# Fitting an antibody Fv to a bacterial GIY-YIG protein

This site on a bacterial GIY-YIG domain-containing protein mixes greasy side chains with charged groups and exposed backbone. An antibody has to cover the nonpolar surface without stripping water from polar atoms and leaving them unpaired.

Target sequence: MEYYVYIIYNEVHDKYYIGQTYSLEKRITEHNLGLSKYTSKYIGGWKMIYSEKFQTREDAMKRERFLKKQKSKNFYRKLANQFMGN

Starting Fv: VH: QVQLVQSGAEVKKPGASVKVSCRASGYTFSTPSSSWVRQAPGQGLEWMGWINLIFGYTDYSQKLQGRVTMTTDTSTNTVYMELRTLQSDDTAVYYCARKIPEFRGNYFDFGFEVWGQGTTVTVSS VL: DVVMTQSPLSLPVTLGQPASISCRSSQSVLNSDGITYLNWFQQGPGQSPRRLIYKVSNRASGVPDRFSGSGSGTDFTLKISRVEAEDVGVYYCMQKLNGKGTFGGGTKVEIK

All structures and effects here are computed predictions, and none has been confirmed by experiment. Numbering runs sequentially along each chain, without an antibody scheme. Each trial modifies the baseline, meaning the best design so far, and its substitutions are dropped unless it becomes the new baseline.

## 1. Heavy-chain Y107S/F108W, light-chain D33N

Heavy-chain Y107 rests on target Y4, heavy-chain F108 on target L24, M48 and F83, and light-chain D33 on target Q82. Replacing all three is predicted to improve binding, and this becomes the baseline. The serine and tryptophan keep their predecessors' partners, while the asparagine only grazes target Q82. These contacts do not explain the gain.

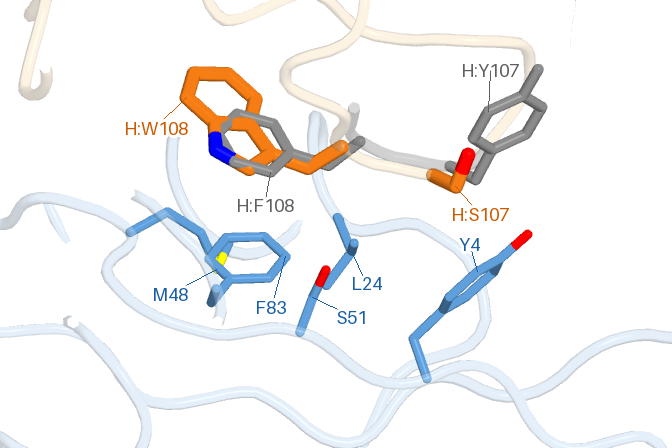
Heavy-chain F108W and Y107S, with old side chains gray, new ones orange, and target Y4, L24, M48 and F83 blue. These views use one predicted model apiece and draw its polar contacts as dashes; the text follows the consensus of the predictions, so the two can differ.

## 2. Heavy-chain F103Y/F110D

In CDR-H3, heavy-chain F103 lies against target L24 and E25, and heavy-chain F110 against target F83 and M84. The pair is expected to reduce affinity. The tyrosine keeps only target E25, the aspartate finds no stable partner, and heavy-chain N106 loses its backbone hydrogen bond to target L24. A carboxylate probably suits the nonpolar patch poorly, though neither substitution is tested alone.

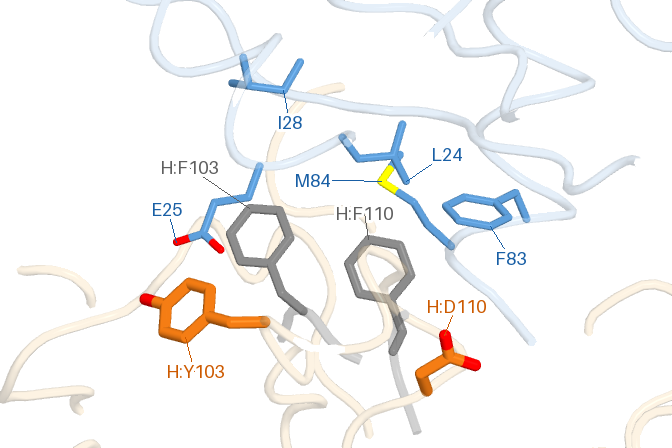
Heavy-chain F103Y and F110D beside target L24, E25, F83 and M84.

## 3. Heavy-chain S33F, light-chain Y37L

Heavy-chain S33 hydrogen-bonds to the backbone of target M84, and light-chain Y37 sits against target N86. These substitutions are predicted to impair binding severely. No reliable bound structure emerges, so the new contacts are unknown. Crowding by phenylalanine and loss of the tyrosine ring are both plausible causes.

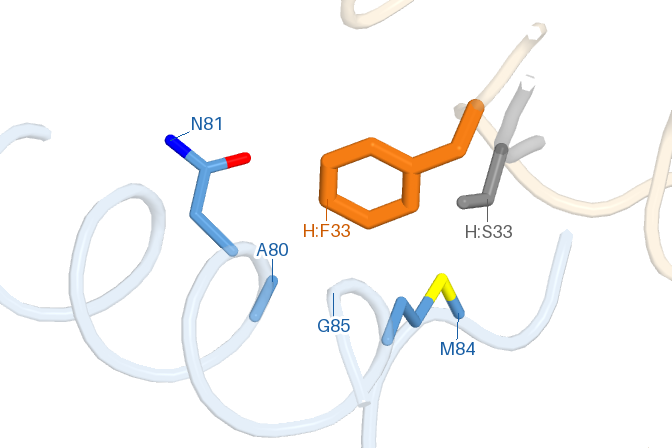
Heavy-chain S33F with target A80, N81, M84 and G85.

## 4. Heavy-chain F103N/W108F

Heavy-chain F103 covers target L24 and E25, while heavy-chain W108 covers target L24, M48 and F83. Reduced affinity is expected. The asparagine hydrogen-bonds to target E25 and the phenylalanine meets target S51 and F83, but the backbone bond from heavy-chain N106 to target L24 disappears. The new polar contact apparently cannot repay the lost hold on that leucine.

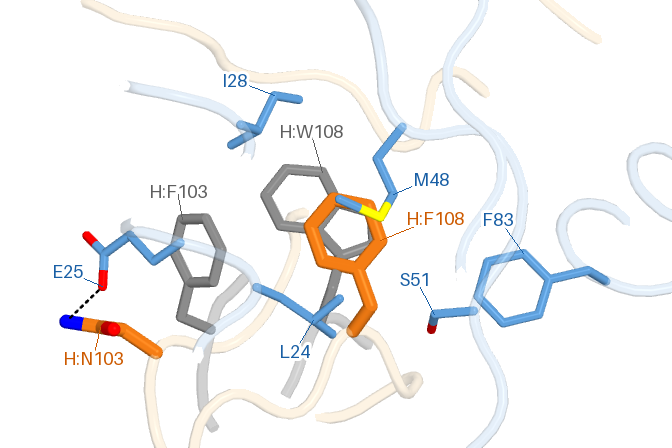
Heavy-chain W108F and F103N near target L24, E25, S51 and F83.

## 5. Heavy-chain N106I/S107M/F110P

Besides bonding to target L24, heavy-chain N106 touches target Y4 and S23. Heavy-chain S107 also meets target Y4, and heavy-chain F110 covers target F83 and M84. The combination is predicted to impair binding.

The methionine reaches target L24, but the backbone bond is gone, and the proline merely brushes target N86. Proline removes an aromatic surface and restricts the backbone, either of which could unseat the loop.

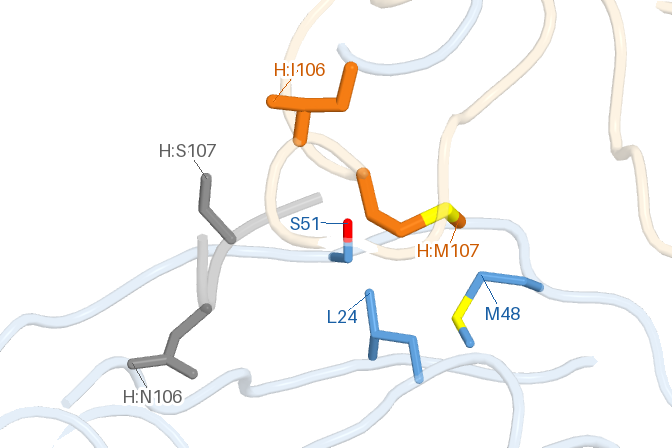
Heavy-chain N106I and S107M with target L24, M48 and S51, the old binder superimposed on the new pose.

## 6. Heavy-chain S33V/N106G/W108F

Heavy-chain S33 and N106 bond to the target backbone at M84 and L24, respectively, and heavy-chain W108 contacts target L24, M48 and F83. Predicted binding is essentially unchanged, so the baseline stays.

The valine leans on target M84, and the phenylalanine keeps target M48 and F83. Glycine preserves the bond to target L24, which joins two backbones and needs no side chain.

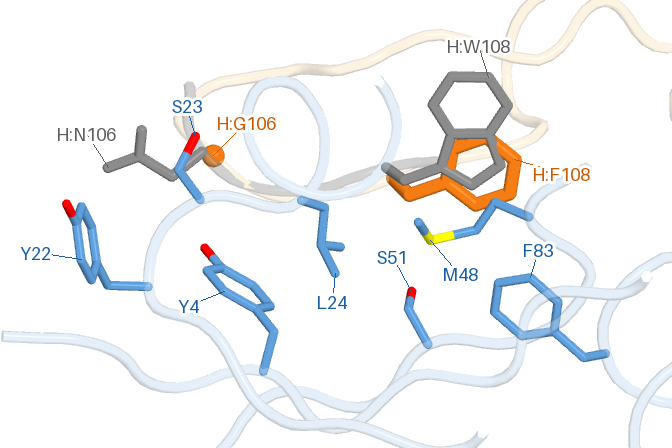
Heavy-chain W108F and N106G among target Y4, S23, L24, M48 and F83.

## 7. Heavy-chain P32Y/N106G

Heavy-chain P32, in CDR-H1, touches target M84, while heavy-chain N106 engages target Y4, S23 and L24. This pair is expected to enhance affinity, and both substitutions enter the baseline.

The tyrosine keeps target M84, reaches target K47 and hydrogen-bonds to the backbone of target M48. The glycine only skims target Y4 and L24. The tyrosine's reach looks the likelier benefit, although added loop flexibility may contribute.

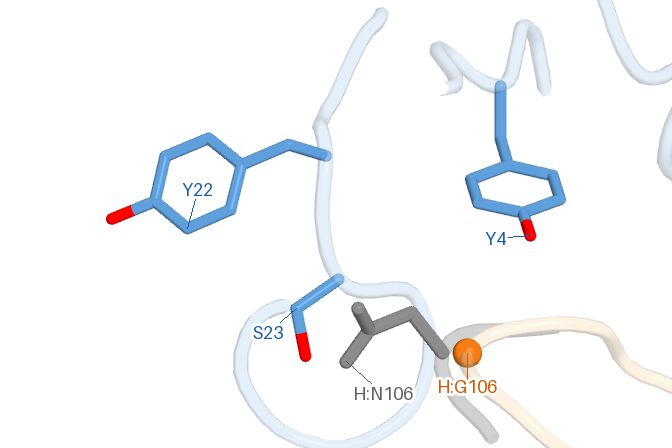
Heavy-chain N106G next to target Y4, Y22 and S23.

## 8. Heavy-chain S33Y/I54Q

Heavy-chain S33 now lightly touches target M84, and heavy-chain I54, in CDR-H2, nestles against target Y9, E11 and M84. A large reduction in affinity is expected. The antibody docks differently, and neither new residue holds a contact. A bulky ring in limited space, or an amide replacing nonpolar packing, could displace it.

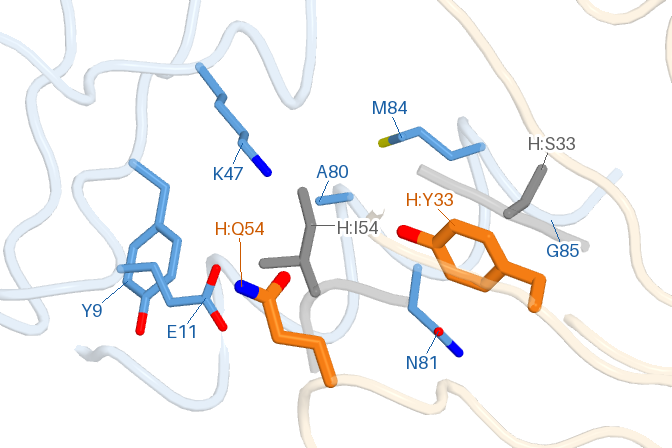
Heavy-chain I54Q and S33Y with target Y9, E11, N81 and M84.

## 9. Heavy-chain N52S/G105A/F110W

Heavy-chain N52 hydrogen-bonds to target N81, heavy-chain G105 grazes target E2 and Y4, and heavy-chain F110 covers target F83 and M84. Together the substitutions are predicted to impair binding sharply.

The serine preserves the hydrogen bond, the alanine has no lasting contact, and the tryptophan lies on target N86 instead. Heavy-chain I54 also loses target M84, though heavy-chain K99 picks it up. Perhaps the indole is too large for the phenyl ring's place.

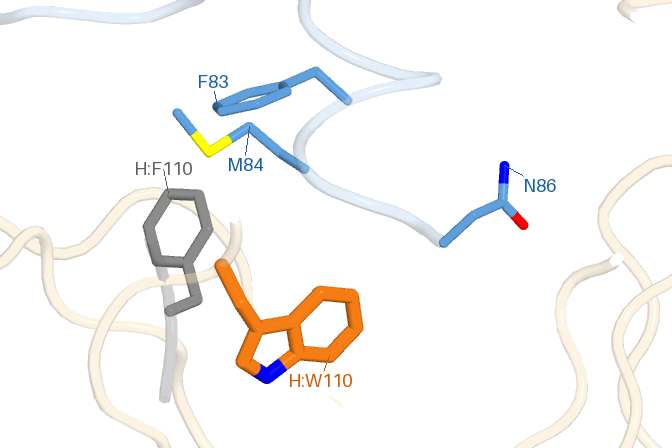
Heavy-chain F110W beside target F83, M84 and N86.

## 10. Heavy-chain I54Y, light-chain Y37S

Heavy-chain I54 contacts target Y9, E11 and M84, and light-chain Y37 contacts target N86. The prediction is greatly impaired binding. The modelled complex is too uncertain to interpret. Extra bulk at one position and a gap at the other are possible causes.

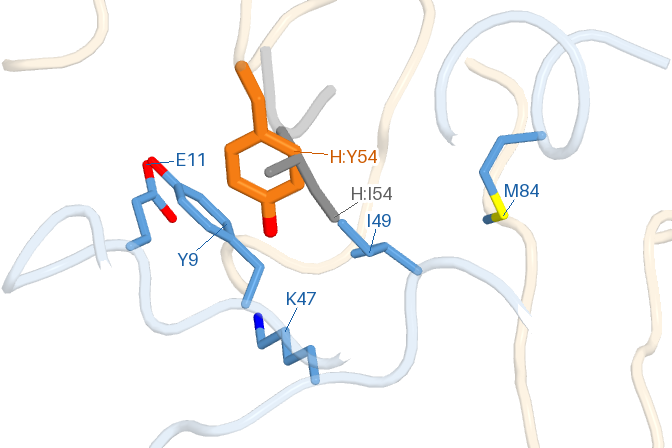
Heavy-chain I54Y among target Y9, E11, I49 and M84.

## 11. Heavy-chain Y32T, light-chain G99K

Heavy-chain Y32 spans target K47 and M84 and bonds to the backbone of target M48, while light-chain G99 just reaches target N86. The substitutions are expected to reduce affinity. Threonine retains only faint contact with target M84, and lysine finds no consistent partner. The threonine is probably too short to bridge the target's strand and helix.

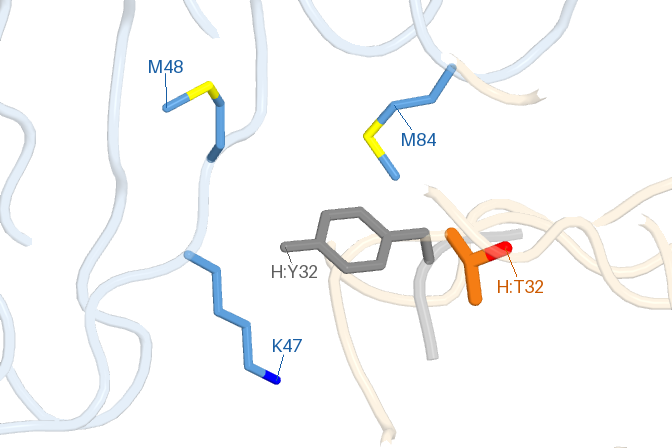
Heavy-chain Y32T with target K47, M48 and M84.

## 12. Heavy-chain L53Y/F55L

Heavy-chain L53 has no regular partner, whereas heavy-chain F55 sits among target Y9, Y16, I49, R77 and A80. Binding is predicted to be impaired.

The tyrosine remains unengaged. The new leucine moves to target A80, N81 and M84, and its backbone bonds to target R77. Those helix contacts seem a poor exchange for packing against the target's tyrosines and isoleucine.

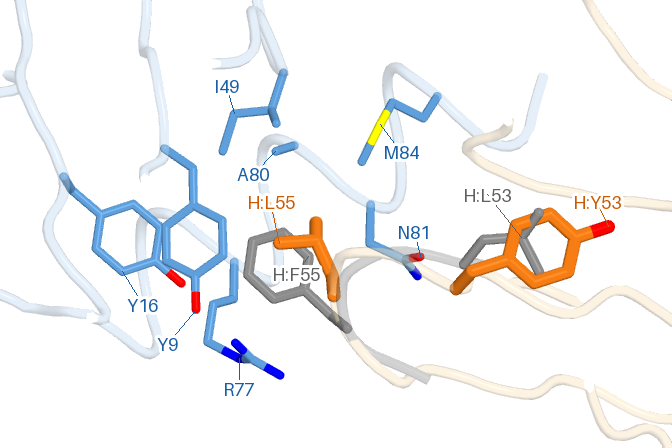
Heavy-chain F55L and L53Y with target Y9, Y16, I49, R77 and N81.

## 13. Heavy-chain W50V/F103N

Heavy-chain W50 lies across target N81, M84 and G85, and heavy-chain F103 across target L24 and E25. Replacing both is expected to reduce affinity greatly. The valine makes no persistent contact, the asparagine hardly reaches target E25, and heavy-chain W108 loses target F83. Removing broad rings from two separate patches likely costs more than new contacts elsewhere recover.

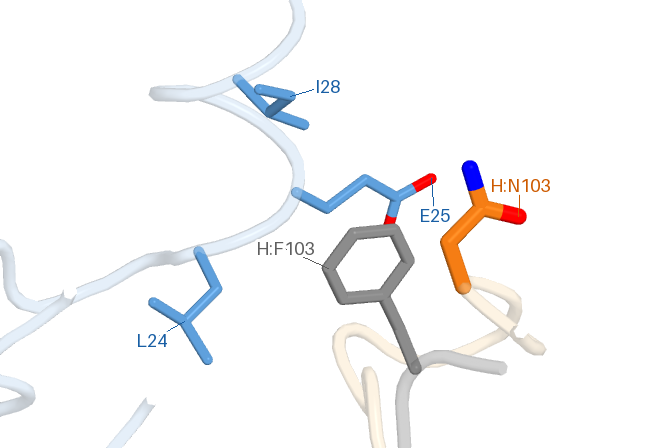
Heavy-chain F103N beside target L24, E25 and I28.

## 14. Heavy-chain L53V, light-chain Y37T

Heavy-chain L53 makes no lasting contact, and light-chain Y37 rests on target N86. This pair is predicted to impair binding severely, and it yields no trustworthy pose. Suspicion falls on losing the tyrosine, since trials 3 and 10 also remove it and end similarly. An indirect effect of valine on CDR-H2 remains possible.

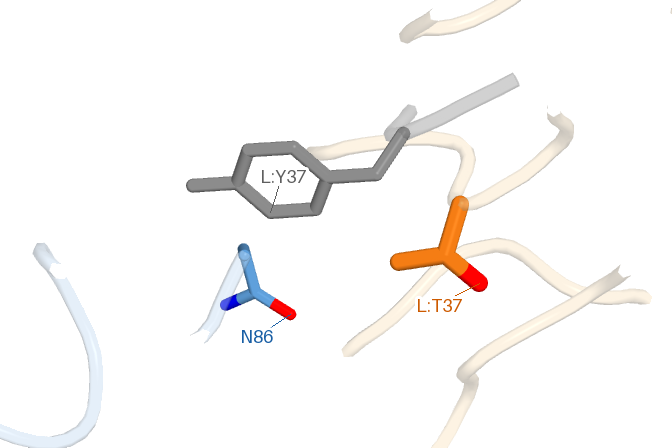
Light-chain Y37T next to target N86.

## 15. Heavy-chain Y32K/S33G/I54L

All three original residues touch target M84, the serine only lightly. Heavy-chain Y32 also engages target K47 and M48, and heavy-chain I54 meets target Y9 and E11. Expected affinity falls steeply.

The lysine keeps only target M84, the glycine grazes it, and the leucine loses it while retaining target Y9 and E11. The missing bond to target M48 may matter, as may leucine's different branching.

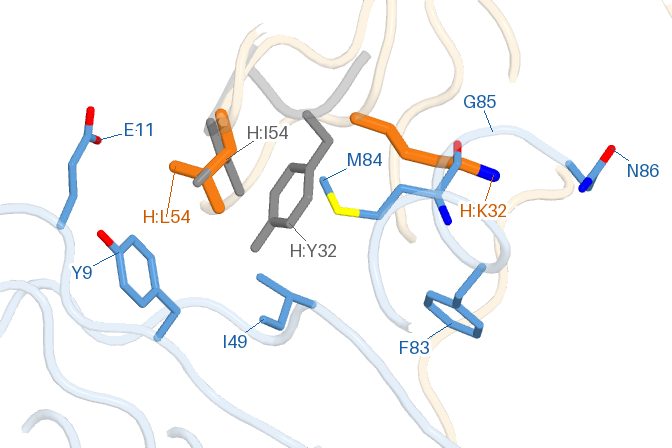
Heavy-chain I54L and Y32K with target Y9, E11, I49 and M84.

## 16. Heavy-chain I54L/S107M, light-chain Y37F

Heavy-chain I54 touches target Y9, E11 and M84, heavy-chain S107 touches target Y4, and light-chain Y37 touches target N86. The set is expected to reduce affinity sharply.

The methionine spreads over target Y4, L24, S51, E52 and K53, and the phenylalanine shifts to target Q82 and G85. Meanwhile heavy-chain L54 and W50 lose target M84, heavy-chain F55 loses target I49, and heavy-chain W108 loses target F83. The added contacts apparently cannot replace this hydrophobic packing.

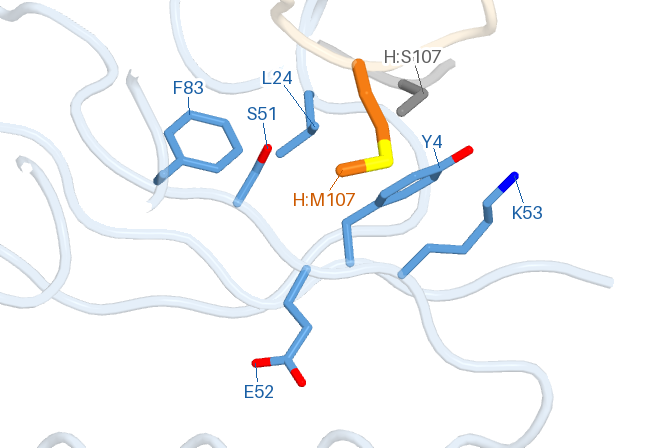
Heavy-chain S107M among target Y4, L24, S51, E52 and K53.

## 17. Heavy-chain K99S/F103R/G105Y

Heavy-chain K99 bonds to the backbone of target N86, heavy-chain F103 covers target L24 and E25, and heavy-chain G105 skims target E2 and Y4. Strongly impaired binding is predicted.

The antibody shifts, leaving the serine and arginine without stable partners. The new tyrosine lands on target E25, I28 and M48, while heavy-chain Y32 loses its bond to target M48. Losing these backbone anchors plausibly contributes.

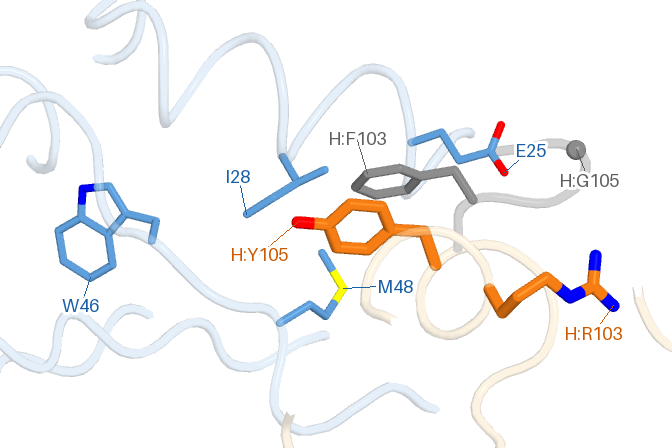
Heavy-chain G105Y and F103R with target E25, I28 and M48, the old binder superimposed on the new pose.

## 18. Heavy-chain F103Y/G105R/W108F

Heavy-chain F103 meets target L24 and E25, heavy-chain G105 grazes target E2 and Y4, and heavy-chain W108 now contacts target M48 and F83. The combination is predicted to improve binding and becomes the baseline.

The tyrosine adds target I28, the phenylalanine adds target L24, and heavy-chain Y32 gains packing against target M48. The arginine only brushes target Y4. The rings may fit better together in this loop, but context matters: each also appears in earlier combinations that bring no gain.

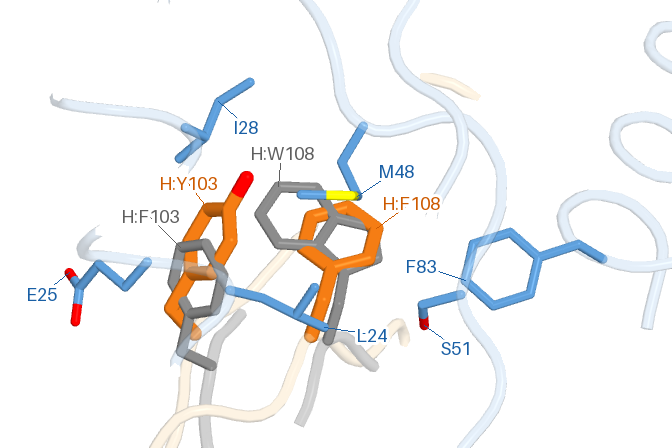
Heavy-chain W108F and F103Y with target L24, E25, I28, M48 and F83.

## The resulting design

Trial 18 gives the best design overall, expected to enhance affinity greatly over the start. It carries heavy-chain P32Y/F103Y/G105R/N106G/Y107S and light-chain D33N, with heavy-chain position 108 back at phenylalanine.

Final Fv: VH: QVQLVQSGAEVKKPGASVKVSCRASGYTFSTYSSSWVRQAPGQGLEWMGWINLIFGYTDYSQKLQGRVTMTTDTSTNTVYMELRTLQSDDTAVYYCARKIPEYRRGSFDFGFEVWGQGTTVTVSS VL: DVVMTQSPLSLPVTLGQPASISCRSSQSVLNSNGITYLNWFQQGPGQSPRRLIYKVSNRASGVPDRFSGSGSGTDFTLKISRVEAEDVGVYYCMQKLNGKGTFGGGTKVEIK

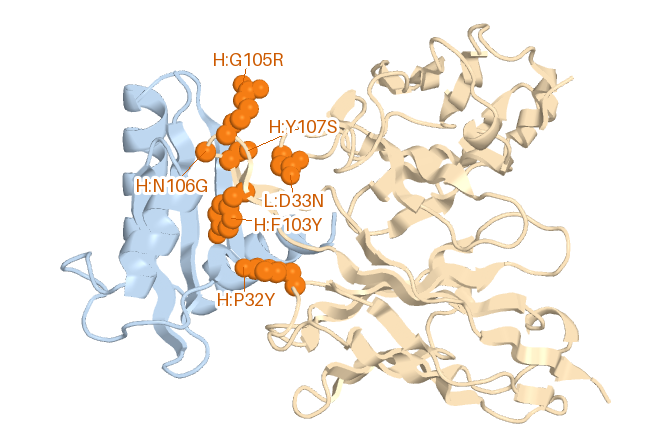
The whole final complex, with the target pale blue, the binder pale orange and side chains that differ from the start as orange spheres.

## What this target wants

The predictions favor closely fitted hydrophobic side chains around target F83 and M84, supplied by heavy-chain W50, I54, F108 and F110. Heavy-chain position 108 accommodates phenylalanine or tryptophan. Rings are also favored at heavy-chain 55, against target Y9, Y16 and I49, and at heavy-chain 103, against target L24, E25 and I28.

Many of the favored hydrogen bonds go to the target's backbone: heavy-chain Y32 to target M48, heavy-chain S33 to target M84, heavy-chain K99 to target N86, heavy-chain G106 to target L24, and light-chain K96 to target G85. The models prefer tyrosine's reach at heavy-chain 32, a small residue at heavy-chain 33, and light-chain Y37 against target N86.

Because every trial combines substitutions, the cautions are inferences. The predictions argue against bulky rings at heavy-chain 33, shrinking heavy-chain W50 or F55, nonaromatic polar residues at heavy-chain 103, and replacing heavy-chain I54, heavy-chain F110 or light-chain Y37, even with close chemical relatives.